# Shaping a nanobody against the copper chaperone PCu(A)C

PCu(A)C is a bacterial copper chaperone. The site considered here combines polar loops, strands bearing aromatic and methionine side chains, and a stretch near the C-terminus.

Target sequence: MATTSDQIQFIGPYAGQKNPGANSSAAFALVTNGGDEAINIIGWSSPTVPMVMPMYFGLDQNEVWSMIDVPSRIVNVSPGVPTLFAPGYLHIMLMNLQSELPESFDLVFTIKTESGTTFDKTVTFETVEWNHLIRQSVPSKPVL

Starting nanobody: EVQLVESGGGLVQAGGSLRLSCVASGIRIEFLQLAWYRQPPGNERDWVATIEGDNTGYADSVKGRFTVSRDNAKNTLYLQMNSLEPEDTATYYCWDGFIQIWGQGTLVTVSS

In silico complex, binder last:
């Protein structure tokens, strides 16, 4: 049986409000796959955000953090293994913003199952003011 | 460990200039959304300037006097502050919006 849209859940979807002087922001969620097969998120779009794509922070060969394009913009989500989109880690870039984000807005994910079924999943993200809590350092490696 | 460290603060007379630096360690700044904020004594942190790719933005109170820039090879963010006024007195912080971390701050005091 192919994994269905209802078996893929985005938990706690939110985005940071666009900072002054910036043209982009980022969106986050915990993605779970309750189905029997892995899926790939292969498309990233929005009716309101001009450009949407996945990126992550990874270590280069000099052990320096860098913000990196996700290869082919494909994110795999395995059954029973949560995939976390979080600040300083895997995240959803919201680009070419000309104004503040609405209080809530939709992102559309094109999902392809291993068995070959393709469907779109629309998820409503809530816009929040990003947190001013002081973080003065983070580990050199991602913390899950 | 990923950190941002500001330097270059100090005491300067009104009308003077100062250049602040923010050196990043453990992270490449090239693709980040970087900003300067300042916190006047007894007040909240206020946005000063942002740089993201080729785009820059400035608070109205500093336009024409302050210039934000970066040197990717030195992994350093800069704030050039000219025509300083006593109202510019504050602790200046650099900040990254995608990792959401702050530097420790550098104090700028502008005397009349």

Nothing here has been measured: both structures and outcomes are computed predictions. Residues are numbered sequentially along each chain, without an antibody numbering scheme.

In the starting model, the binder's CDR1 loop lies against target Phe57 and Trp65, CDR2 meets target Pro20 through Ser24, and CDR3 reaches target Phe57, Met67 and Met93. Framework residues help cover target Trp130. Each variant is built on the current lead, initially this starting nanobody, and compared with it.

## 1. I27M, T50W, I99Y

Together, I27M, T50W and I99Y are predicted to diminish binding greatly. In the lead, binder Ile27 and Ile99 both touch target Phe57, while binder Thr50 hydrogen-bonds to the backbone of target Pro20. The new rings may crowd these sites, but the variant cannot be placed reliably enough to tell.

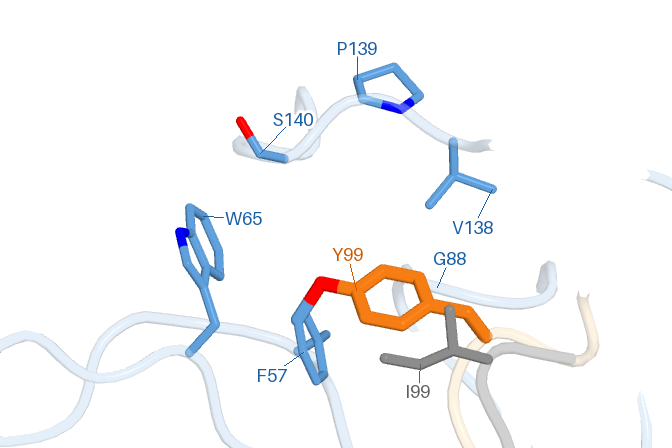
I99Y near target Phe57, Gly88 and Val138, with the old side chain gray, the new one orange and target residues blue. In every panel, a dashed line is a polar contact in that particular model; only those that persist from model to model count as bonds in the text.

## 2. I99L

With I99L alone, predicted affinity rises, and this variant becomes the current lead. Binder Leu99 keeps target Phe57 but gives up isoleucine's contacts with Gly88 and Val138. Elsewhere, binder Asn55 gains a hydrogen bond to the target's Gly21 backbone, and binder Gln100 reaches target Trp130. Moving the side-chain branch away from the backbone may let CDR3 settle more comfortably.

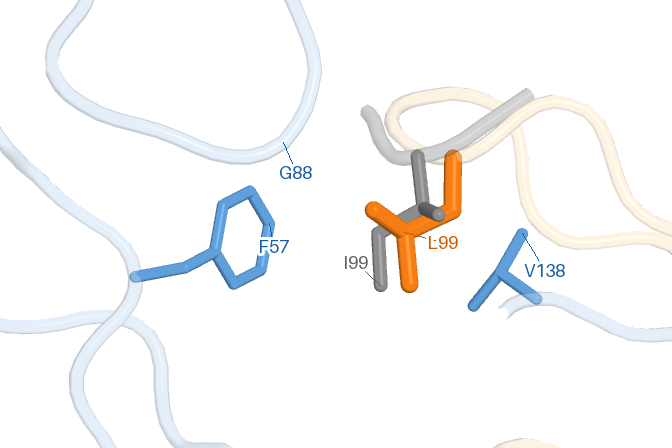
I99L beside target Phe57, Gly88 and Val138.

## 3. R28N, F31Y, F98N, I101D

Combining R28N, F31Y, F98N and I101D makes predicted affinity fall steeply. The nanobody shifts, and its Asn98 lacks phenylalanine's contacts with target Ser25, Ala26 and Met93. Binder Tyr31 and Asp101 find no stable partners. Replacing hydrophobic groups with polar ones probably costs packing, though the blame cannot be divided.

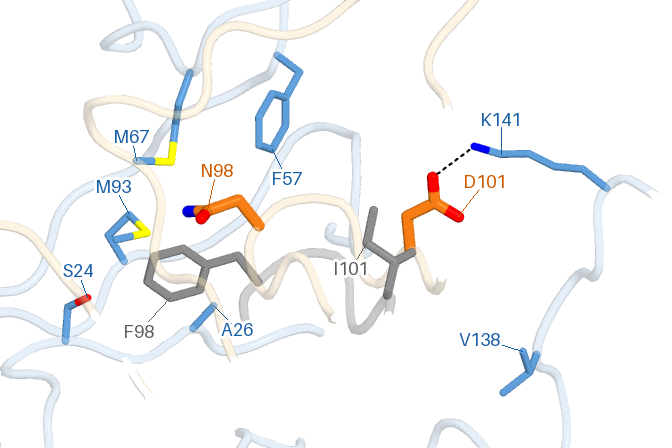
F98N and I101D with target Phe57, Met67, Met93 and Val138.

## 4. I27Y, T50V, F98L

The variant carrying I27Y, T50V and F98L shows a large fall in predicted affinity. Binder Tyr27 still meets target Phe57 and Trp65, but binder Val50 has no hydroxyl to offer the target's Pro20 backbone. Binder Leu98 retains only target Met67 among the phenylalanine's partners. Either loss could contribute.

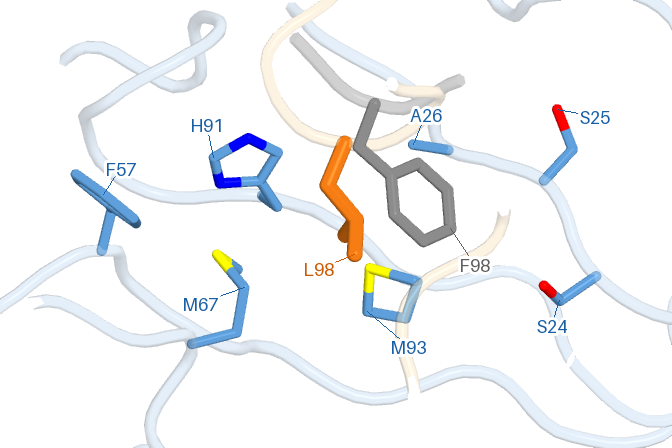
F98L among target Phe57, Met67, His91 and Met93.

## 5. Q33S, T56I, G97Q, Q100I

Q33S, T56I, G97Q and Q100I are jointly predicted to boost binding, and all four pass into the current lead. Binder Ser33 gives up glutamine's hydrogen bonds to target Ser24, while binder Gln97 now bonds to that residue's backbone and rests against target Lys18 and Asn19. Binder Ile100 trades target Trp130 for Phe28, Pro87 and Leu133, a nonpolar patch that plausibly suits it. Binder Ile56 makes no lasting contact.

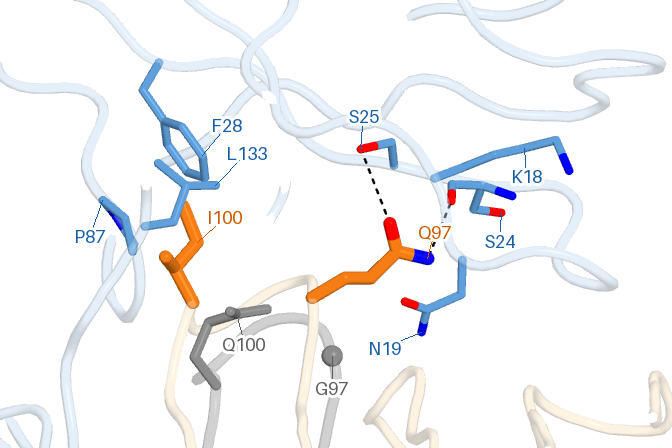
Q100I and G97Q with target Asn19, Ser24, Phe28, Pro87 and Leu133.

## 6. I100K

On its own, I100K is predicted to diminish binding, so the lead keeps isoleucine. Binder Lys100 still lies against target Phe28 and Pro87, and exchanges Leu133 for Trp130. Lysine's carbon chain can pack here, but its charged tip is probably costly in such hydrophobic surroundings.

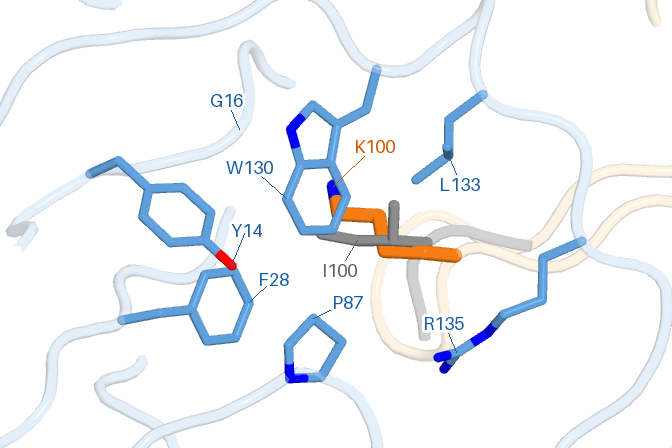
I100K near target Phe28, Pro87, Trp130 and Leu133.

## 7. N55T, F98G, I101V

After N55T, F98G and I101V, predicted affinity falls sharply. Binder Gly98 forms a backbone hydrogen bond with target Gly88, but has no side chain to cover target Ser24, Ser25, Met67 and Met93. Binder Phe31 also loses its partners. That exposed surface is a plausible cause, although binder Val101 also lets go of target Arg135.

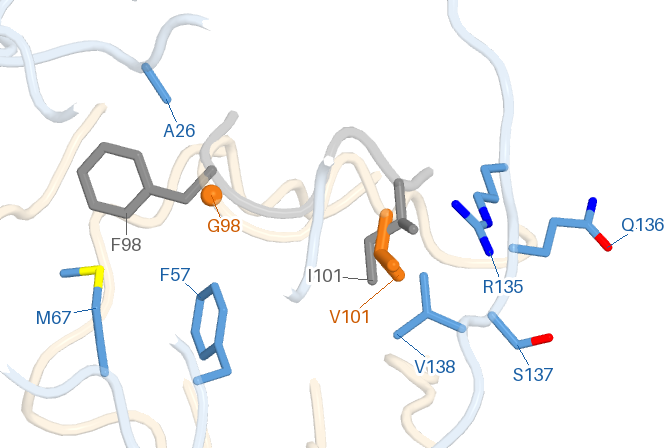
F98G and I101V with target Met67, Arg135, Ser137 and Val138.

## 8. W95Q, F98V, I101E

The substitutions W95Q, F98V and I101E are predicted to diminish binding. Binder Gln95 preserves a hydrogen bond to target Asn19 but loses the packing against Trp130, and binder Val98 leaves the target's methionines for Phe57 and His91. A new salt bridge from binder Glu101 to target Arg135 apparently does not compensate.

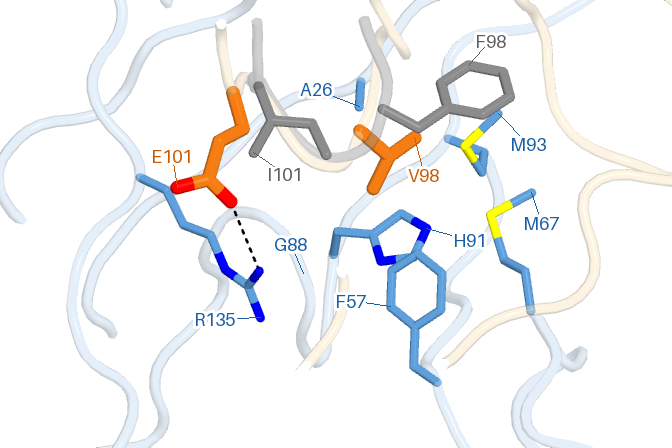
F98V and I101E beside target Phe57, His91, Met93 and Arg135.

## 9. S33G, N55R, F98Y

S33G, N55R and F98Y leave predicted affinity essentially unchanged, and the current lead stays. Binder Gly33 keeps the hydrogen bond to target Asn19, which needs only its backbone. Binder Tyr98 covers target Met67 and Met93 much as phenylalanine does. Binder Arg55 engages target Gly21 and Asn23, but other contacts slip away.

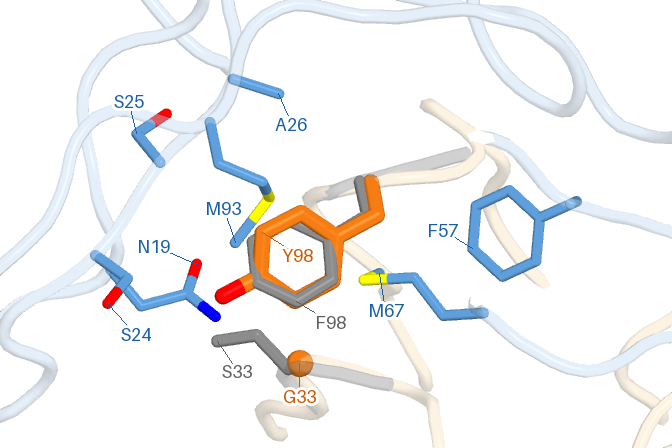
F98Y and S33G with target Asn19, Phe57, Met67 and Met93.

## 10. F31Q, L34Q, F98V, I100L

With F31Q, L34Q, F98V and I100L, predicted affinity holds roughly steady, and none is kept. Binder Gln31 hydrogen-bonds to the target's Met67 backbone, and binder Leu100 adds target Tyr14 to isoleucine's partners. Binder Val98 touches target Phe57, His91 and Met93. The ring at binder position 98 is thus dispensable in this combination, perhaps because other contacts offset its loss.

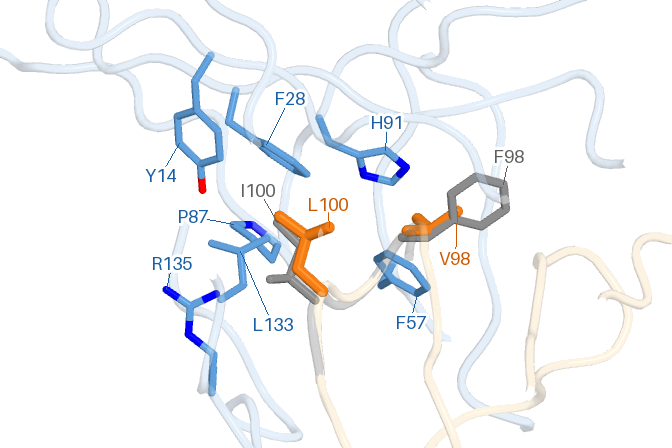
F98V and I100L among target Tyr14, Phe28, Phe57, Pro87 and His91.

## 11. F31Y, L34F, L99P, I101V

Introducing F31Y, L34F, L99P and I101V is predicted to diminish binding severely. Binder Tyr31 only grazes target Met67, and binder Val101 scarcely reaches target Arg135. Binder Pro99 stays on target Phe57, but its neighbour Ile100 loses target Phe28, suggesting that proline's constrained backbone may distort CDR3.

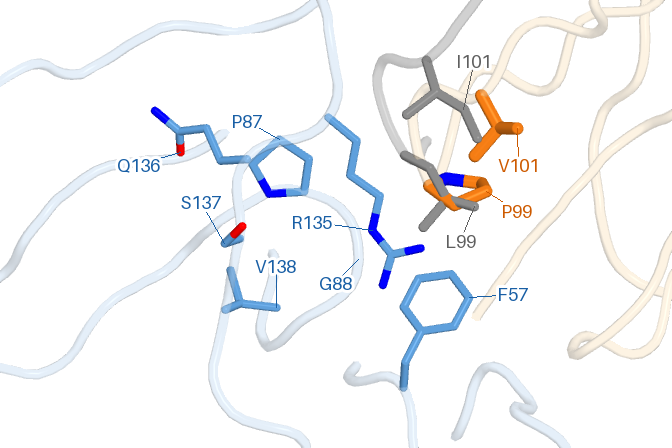
L99P and I101V near target Phe57, Arg135 and Val138.

## 12. R28S, E52D, Q97R

R28S, E52D and Q97R bring a steep fall in predicted affinity. In the lead, binder Arg28 touches target Val64, while binder Glu52 and Gln97 both bond to the target's Ser24 backbone. Shortening one of that pair and lengthening the other might spoil the fit, but no dependable arrangement emerges to confirm it.

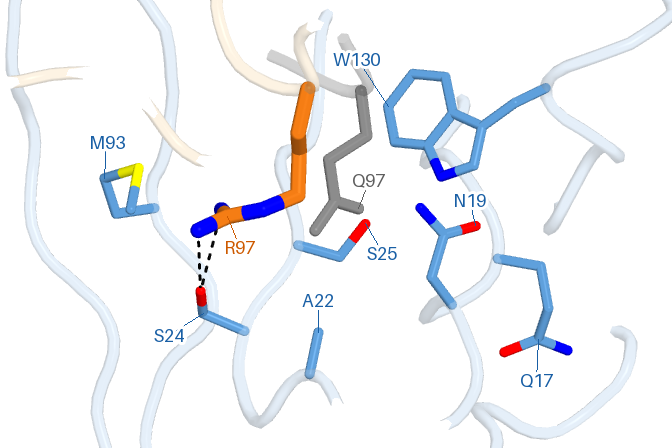
Q97R with target Asn19, Ser24 and Trp130.

## 13. E52V

When E52V is the only substitution, predicted affinity falls. Binder Val52 still touches target Ala22, but loses glutamate's hydrogen bonds to the backbone of target Asn23 and Ser24. This loop seems to favor a side chain that can accept bonds from its backbone amides, which valine cannot do.

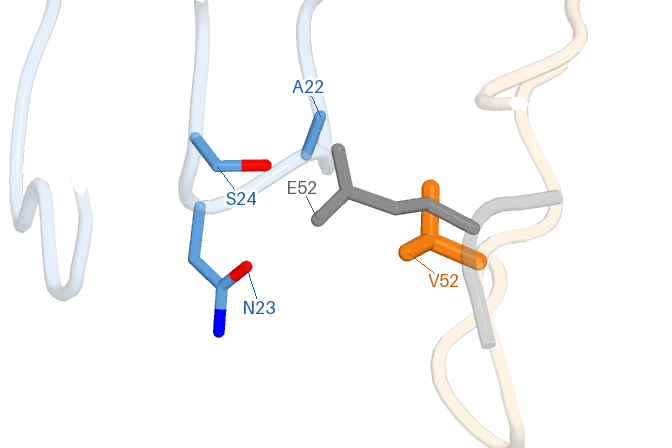
E52V beside target Ala22, Asn23 and Ser24.

## 14. G26S, I27Y, L34Y, A35K

The CDR1 substitutions G26S, I27Y, L34Y and A35K are predicted to diminish binding drastically. In the lead, binder Ile27 sits against target Phe57, Trp65 and Ser66, while the other three hardly meet the target. Larger side chains might disturb the nanobody's own packing, but the modelled complex is too uncertain to supply an explanation.

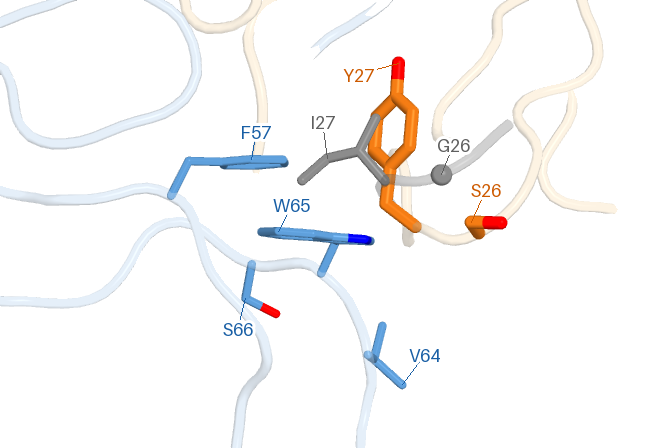
I27Y and G26S near target Phe57, Val64, Trp65 and Ser66.

## 15. I27M, Q97A, L99R

With I27M, Q97A and L99R, predicted affinity rises, and the variant becomes the current lead. Binder Met27 keeps target Phe57, Trp65 and Ser66, whereas binder Ala97 gives up most of glutamine's contacts. Binder Arg99 lies against target Phe57 and Gly88. Arginine can interact favorably with aromatic rings, but the contacts alone do not explain the gain.

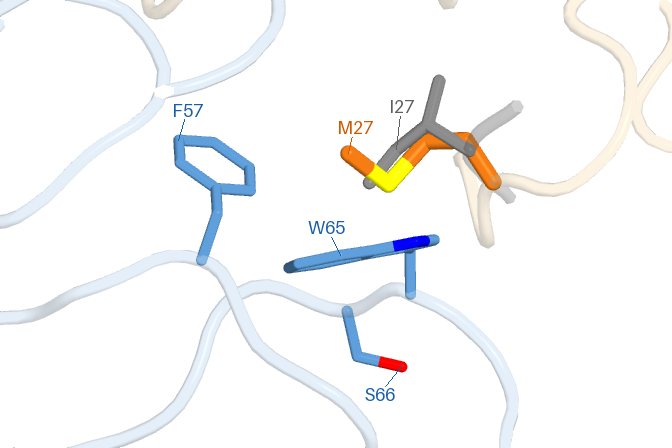
I27M beside target Phe57, Trp65 and Ser66.

## What this target wants from a binder

The best design is variant 15, whose predicted affinity is far above that of the starting nanobody. It carries I27M, Q33S, T56I, G97A, I99R and Q100I relative to the start.

Final sequence: EVQLVESGGGLVQAGGSLRLSCVASGMRIEFLSLAWYRQPPGNERDWVATIEGDNIGYADSVKGRFTVSRDNAKNTLYLQMNSLEPEDTATYYCWDAFRIIWGQGTLVTVSS

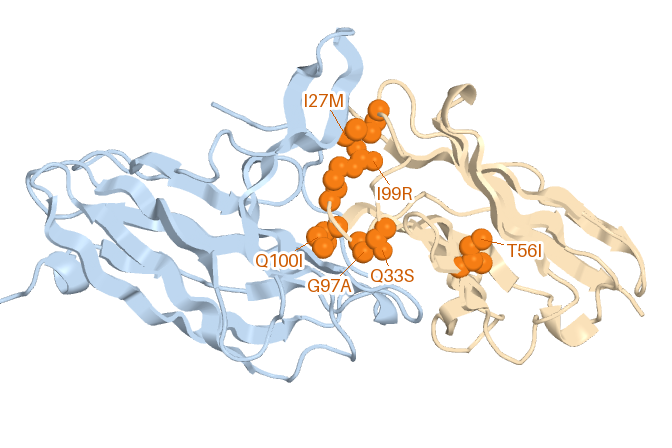
The whole final complex, with the target pale blue, the binder pale orange and side chains that differ from the start as orange spheres.

The predictions favor nonpolar packing from CDR3. At binder position 100, isoleucine or leucine suits the patch around target Phe28 and Pro87, while lysine does less well than isoleucine. At binder position 98, phenylalanine or tyrosine covers target Met67 and Met93. Smaller residues there usually accompany losses, although valine is tolerated in one combination.

Around target Phe57, the models favor methionine or isoleucine at binder position 27, and leucine or arginine at 99. Along the target loop from Asn19 to Ser24, they favor hydrogen-bonding partners, most clearly binder Glu52 and probably Thr50. Binder Trp95 links that loop to target Trp130, and binder Arg28 forms a salt bridge with target Asp60.

The predictions also argue for caution with tyrosine at binder positions 27, 31 or 99, proline at 99, and replacements for Thr50 or Ile101. All appear only in variants with lower predicted affinity, though always alongside other substitutions, so their individual costs remain uncertain.